Target, the anti-adapter protein IraM from Atlantibacter: MEWVVEKQLVCPSTGTFFALVTSAKNLKLILWYKGSYFIRAGNILNTGYFGISINGRARNIEIIHAFPFNPGLWNTFKSAVCCPGNDALLSCECTRAESCLFKICPYGIRPLE

Starting binder, a nanobody numbered sequentially along its chain rather than by an antibody scheme: QVQLQESGGGLVQAGGSLRLSCAASGRTSSIDDIGWFRQAPGKEREFVAAVDLSDGSTYNADSVKGRFTISRDNAKNTVSLQMNSLKPEDTAVYYCAANRFYYGTFSFTIYWGQGTQVTVSS

In silico complex, binder last:
């Protein structure tokens, strides 16, 4: 089954990610996951060949949980995760390396030290 | 809860062809994909090909692309692997596999057949 990624969130305080995915059958899920691959809008997930591929390749990710989508739930997650890369309209400052578990910023906003 | 029965294995000369079949039985209405894996002696089991049962789309490993064709037979829950231009390196036990995806947890359960031997002589 093919899933199109519509939106993404980085959660700095847990070192995890969220991805909003939609299938051709109009199923919508929020994926909470961790790993070395940052899934972004426009990525294509395939769940149809005995695994999960992203843009045609296996990626090092682990699904923590999948939620049925609703806009209220997505907005709750978006408000709870404080990262300036998640939405340019948020007036949330980068909380620095001490509160961000990512050594390398997924968005590339925070320079390497 | 799902049983898989392979057939069609055997001995064939290099350059020859074989057709494998896999029949699924039991609680098959929940199966999303059926496919084939193979394991050569001393090697890890590797993916060969799969078909999505909902839309008939297929996926092939690069090592067999253009030589192997997976198809769904007119018989419900039966999947075939047409293997052409066989090489000695295709020698392996071929396993039918069925895959059930749980979208609520975004996770898989895989059911395995017992395997069928394919031997390609030079």

The site is a largely hydrophobic stretch of IraM strands and an adjoining loop, which carries Tyr49 and Phe50. Target Phe50 is surrounded by the nanobody's Asp33, Phe37, Phe47, Ala50, Ala97, Asn99 and Ile110, while target Tyr49 lies against Tyr59 of CDR2. The CDR3 aromatics Phe101, Tyr103, Phe106 and Phe108 cover the strands, with Phe106 reaching IraM's Trp3, Leu29, Leu31, Leu45, Thr47, Ile52 and Ile63.

All structures and outcomes here are computer predictions, with binding judged by how a model scores the interface. Each variant is built on the working design, the best so far, and compared with it.

F108R, in CDR3, leaves computed binding about level. The phenylalanine rests on target Thr47, Gly51 and Ile52. Arginine keeps Gly51, leans on Phe50 and hydrogen-bonds to the Phe50 backbone, while binder Phe47 loses contact with that ring. The polar gain may offset the lost packing. The working design keeps Phe108.

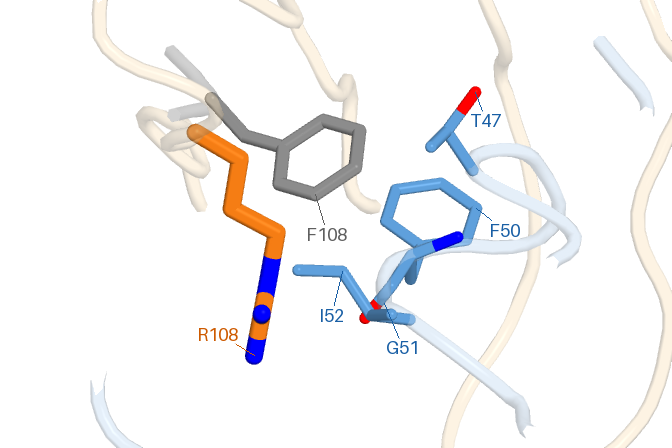
F108R beside target Thr47, Phe50, Gly51 and Ile52, with the old side chain gray, the new one orange and target residues blue. These views use one predicted model apiece and draw its polar contacts as dashes; the description keeps to bonds found in a majority of the models.

I34V, in CDR1, ranks about the same. Both side chains only graze target Phe50, so the missing methyl group probably matters little, although binder Phe47 again slips off Phe50. The mutation is not kept.

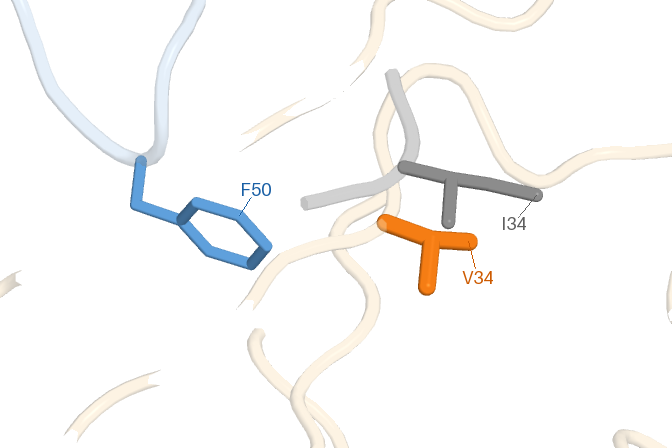
I34V with target Phe50.

With S57I, in CDR2, computed binding goes up. Serine has no steady contact with IraM, whereas Ile57 forms a backbone hydrogen bond to target Tyr49, and binder Tyr103 now also reaches target Met1. Since the bond uses the main chain, the new side chain may act by influencing how the loop sits. S57I joins the working design.

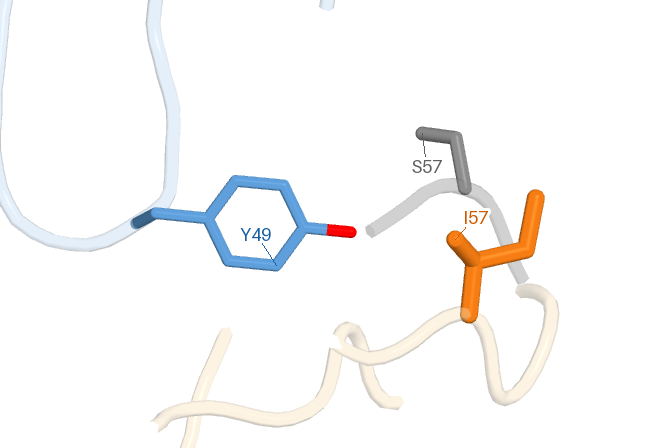
S57I with target Tyr49.

N99F, in CDR3, makes a far poorer predicted binder. Asparagine packs against target Phe50, and with phenylalanine in its place the model finds no reliable binding arrangement. A second ring plausibly crowds the space that the target's ring needs. Asn99 stays.

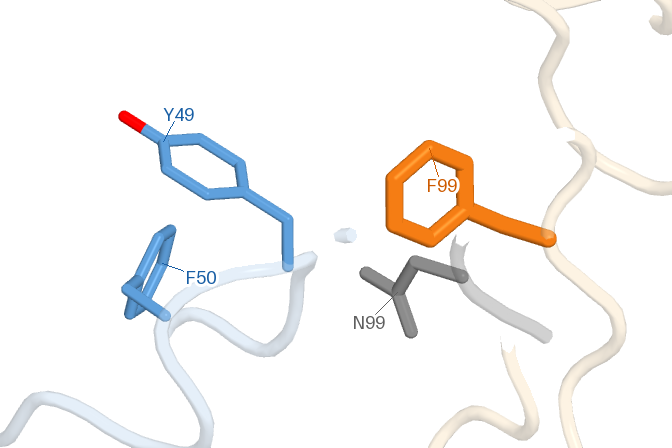
N99F with target Tyr49 and Phe50.

G35V, in CDR1, also ranks far lower. Glycine sits at the fringe of contact with target Phe50, and the valine variant cannot be placed on IraM with confidence. Glycine's contribution may be the room it leaves, which a branched side chain would fill. Gly35 is retained.

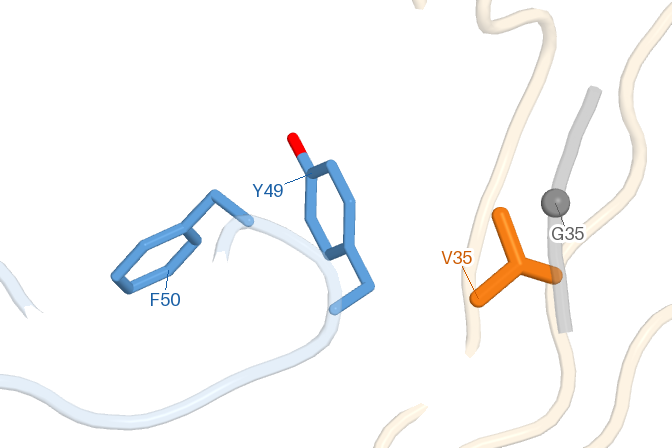
G35V with target Tyr49 and Phe50.

I57N makes no clear difference to computed binding. Asparagine preserves the backbone hydrogen bond to target Tyr49, though binder Tyr103 lets go of Met1. The bond therefore seems not to require a hydrophobic side chain; why serine lacks it is unclear. The working design continues with Ile57.

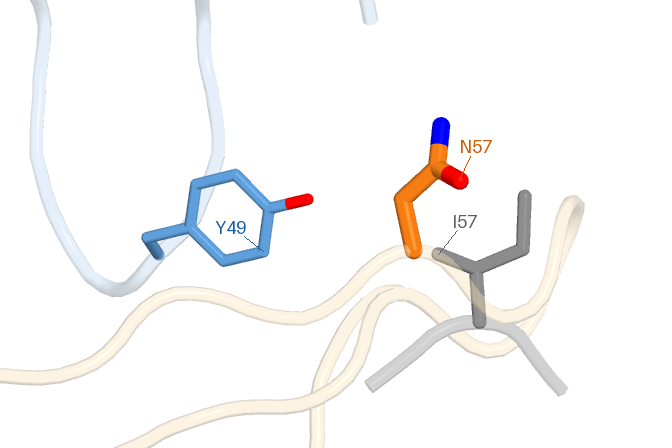
I57N with target Tyr49.

Y103R, in CDR3, is roughly equal by the score. Tyrosine covers target Met1, Trp3 and Leu27, and arginine keeps Met1 and Leu27 but gives up Trp3. Its long aliphatic stem may stand in for much of the ring. It is not adopted.

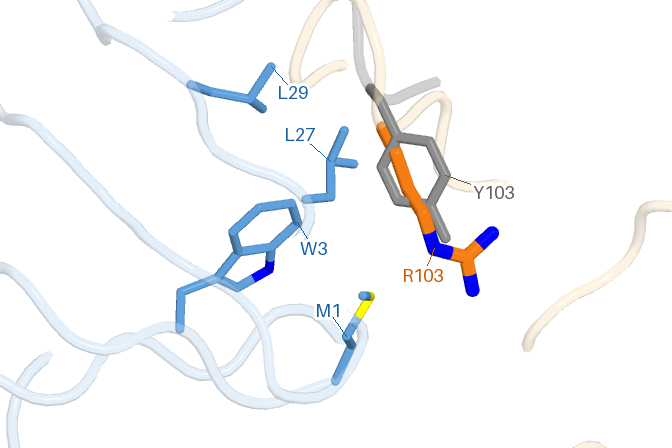
Y103R with target Met1, Trp3, Leu27 and Leu29.

G104R, next along CDR3, ranks higher. Glycine just brushes target Ala66, and arginine only skims Ala66 and Leu29, while binder Phe47 loses its packing on Phe50. These contacts do not explain the gain, though replacing glycine can stiffen a loop. Arg104 is carried forward.

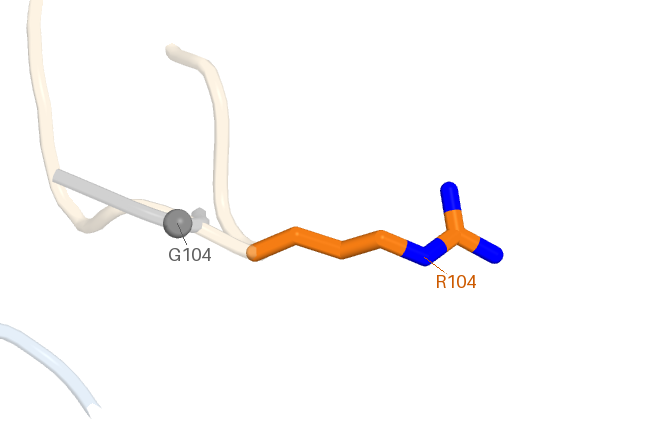
G104R, with no target residue close enough to be drawn.

With N99L, computed binding goes down sharply. Asparagine's contact with target Phe50 gives way to a complex the model cannot settle. Leucine is close to asparagine in size, so the bulk of a ring cannot be the whole story at this position. The small, flat, polar amide may fit, or support CDR3, in a way that neither hydrophobic replacement can. Asn99 remains.

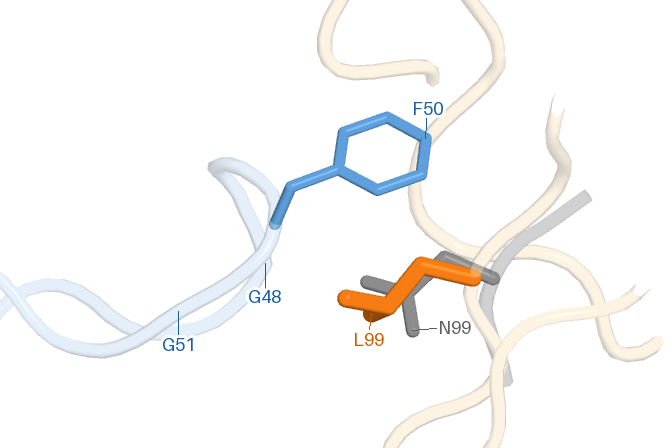
N99L with target Gly48, Phe50 and Gly51.

The combination A50M, A98I, F106T and F108L is far inferior by the score, and yields no dependable bound structure. Beforehand, binder Ala50 packs on target Tyr49 and Phe50, Ala98 grazes Phe50, Phe106 spans Trp3, Leu31, Thr47, Ile52 and Ile63, and Phe108 lies on Thr47, Gly51 and Ile52. Methionine could crowd the target loop, and threonine could leave the strands poorly covered, but no single mutation can be blamed. All are discarded.

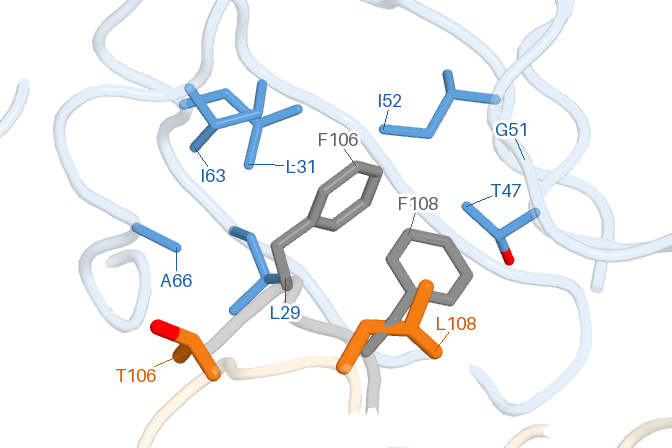
F106T and F108L, laid onto the earlier design's pose, with target Leu29, Leu31, Thr47, Gly51, Ile52, Ile63 and Ala66.

Y103P gives a better predicted binder. Proline keeps the tyrosine's contacts with target Met1 and Trp3 and releases Leu27. Binder Arg104 now packs on Leu27, and Phe101 gains Met1. As arginine is also tolerated at 103, an aromatic ring seems dispensable, and proline may add a backbone restraint that positions its neighbors. Pro103 enters the working design.

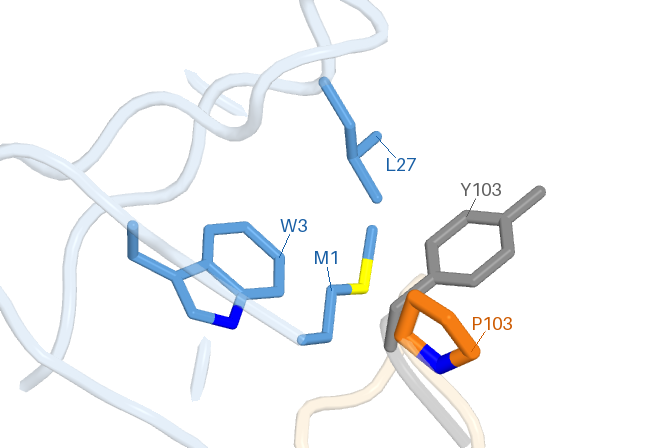
Y103P with target Met1, Trp3 and Leu27.

Together, I34T, D52M, T58P and F108W rank better. Binder residue 34 still only grazes target Phe50, and residue 58 likewise Tyr49. Met52 packs on Tyr49 as the aspartate did, now with an uncharged, flexible side chain suited to an aromatic face. At 108, phenylalanine's contact with target Thr47 is exchanged for tryptophan's with Ile52, and elsewhere binder Asp33 loses Phe50. The gain belongs to the set, which is kept whole.

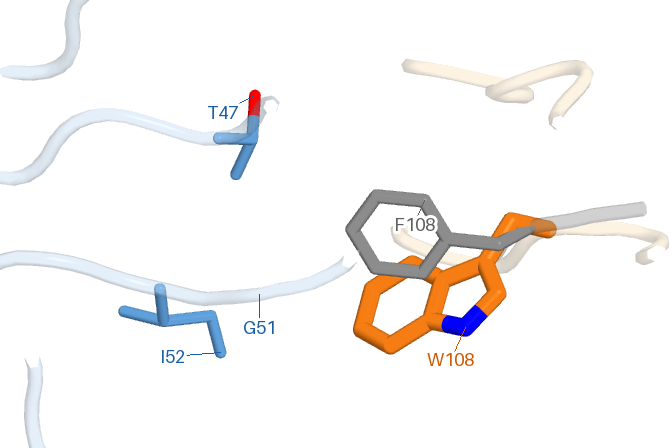
F108W with target Thr47, Gly51 and Ile52.

After T34S, computed binding is essentially unchanged. Serine, like threonine, makes only glancing contact with target Phe50. Along with the earlier valine result, this suggests a position tolerant of modest changes in size. Thr34 stays.

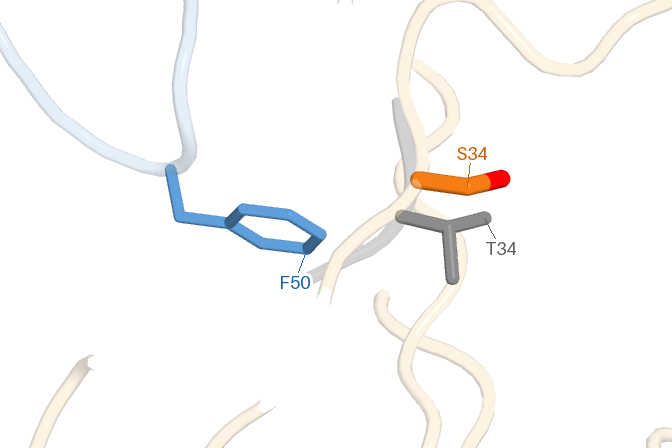
T34S with target Phe50.

A98Y, in CDR3, is superior by the score. Tyrosine has hardly more contact with target Phe50 than alanine does. The difference appears at binder Asp33, which now packs on target Gly48 and Tyr49 and hydrogen-bonds to the Phe50 backbone. The ring may work indirectly, bracing CDR1 against the target loop. Tyr98 becomes part of the working design.

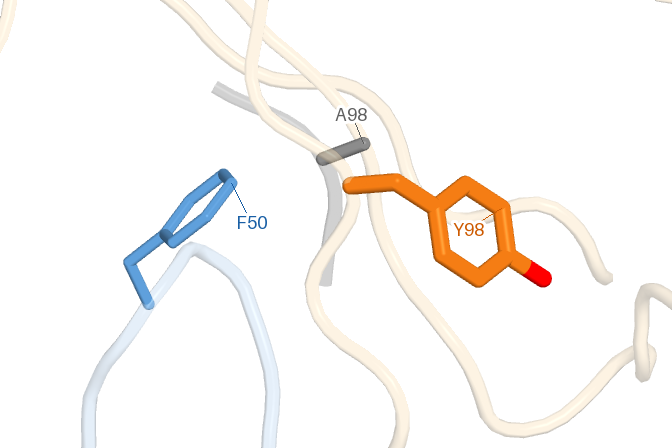
A98Y with target Phe50.

T105D, in CDR3, ranks neither higher nor lower to any clear degree. Threonine and aspartate both lie at the edge of contact with target Ala66, where the added charge can probably remain in water. The working design holds on to Thr105.

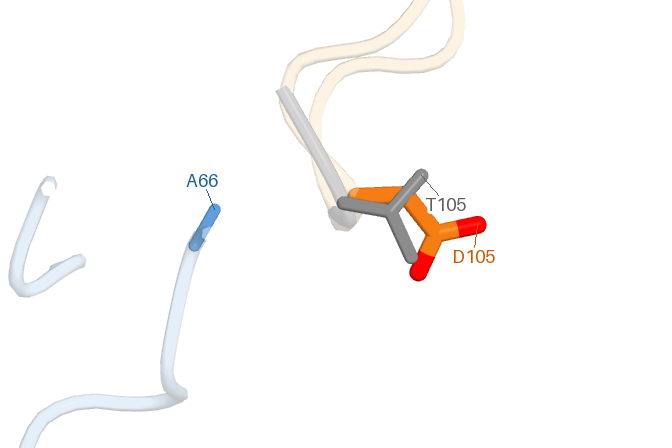
T105D with target Ala66.

A variant carrying A97K, Y98N, P103F and F106Y ranks far worse, with no trustworthy placement on IraM. In the working design, Ala97 packs on target Phe50, Tyr98 grazes it, Pro103 meets Met1 and Trp3, and Phe106 covers Trp3, Leu29, Leu31, Leu45, Thr47 and Ile63. Lysine may put a long, charged chain beside Phe50, and tyrosine a hydroxyl among hydrophobic residues, while the favorable Tyr98 and Pro103 are both lost. These effects cannot be separated, and none of the mutations is kept.

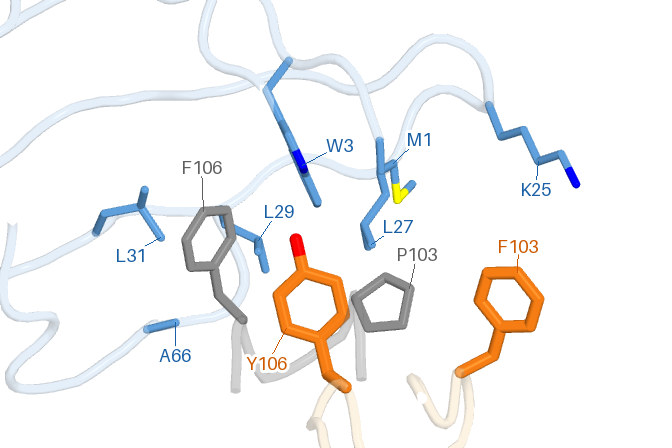
F106Y and P103F, laid onto the earlier design's pose, with target residues including Met1, Trp3, Leu27, Leu29 and Leu31.

The best design overall carries I34T, D52M, S57I, T58P, A98Y, Y103P, G104R and F108W. It is a far better predicted binder than the starting nanobody, and its modelled interface is confident.

Final sequence: QVQLQESGGGLVQAGGSLRLSCAASGRTSSIDDTGWFRQAPGKEREFVAAVMLSDGIPYNADSVKGRFTISRDNAKNTVSLQMNSLKPEDTAVYYCAYNRFYPRTFSWTIYWGQGTQVTVSS

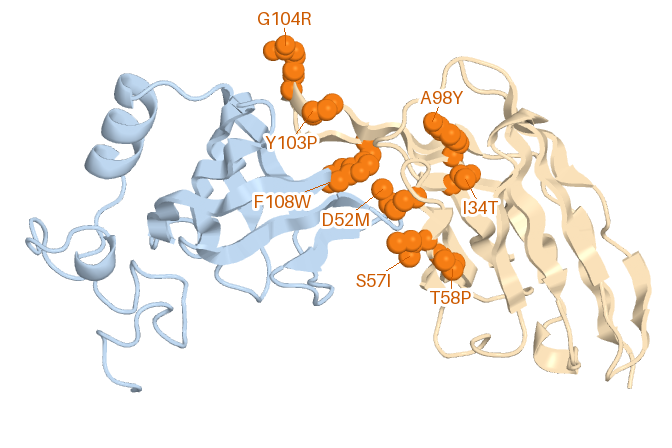
The whole final complex, with IraM pale blue, the nanobody pale orange and side chains that differ from the start as orange spheres.

The predictions favor a binder that encloses IraM's Phe50 without crowding it. Binder Phe37 and Ile110 supply hydrophobic walls, Ala50 and Ala97 are compact contacts, and Gly35 and Asn99 are best left alone. The target loop is further held by packing from Met52 and Tyr59 on Tyr49, by a main-chain hydrogen bond from position 57, and by Asp33 bonding to the backbone of Tyr49 and Phe50, apparently helped by tyrosine at 98.

On the strands, the favored design has a broad hydrophobic CDR3 surface, with Phe106 at its center, Phe101 and Pro103 over target Met1 and Trp3, and Trp108 on Thr47 and Ile52. Phe106 is changed only in combinations, so its importance is inferred mainly from its contacts. Arginine is preferred to glycine at 104, and positions 34 and 105 accept the small substitutions tried. The clearest things to avoid, by these predictions, are a branched side chain at 35 and a hydrophobic replacement for Asn99, both beside the target's Phe50.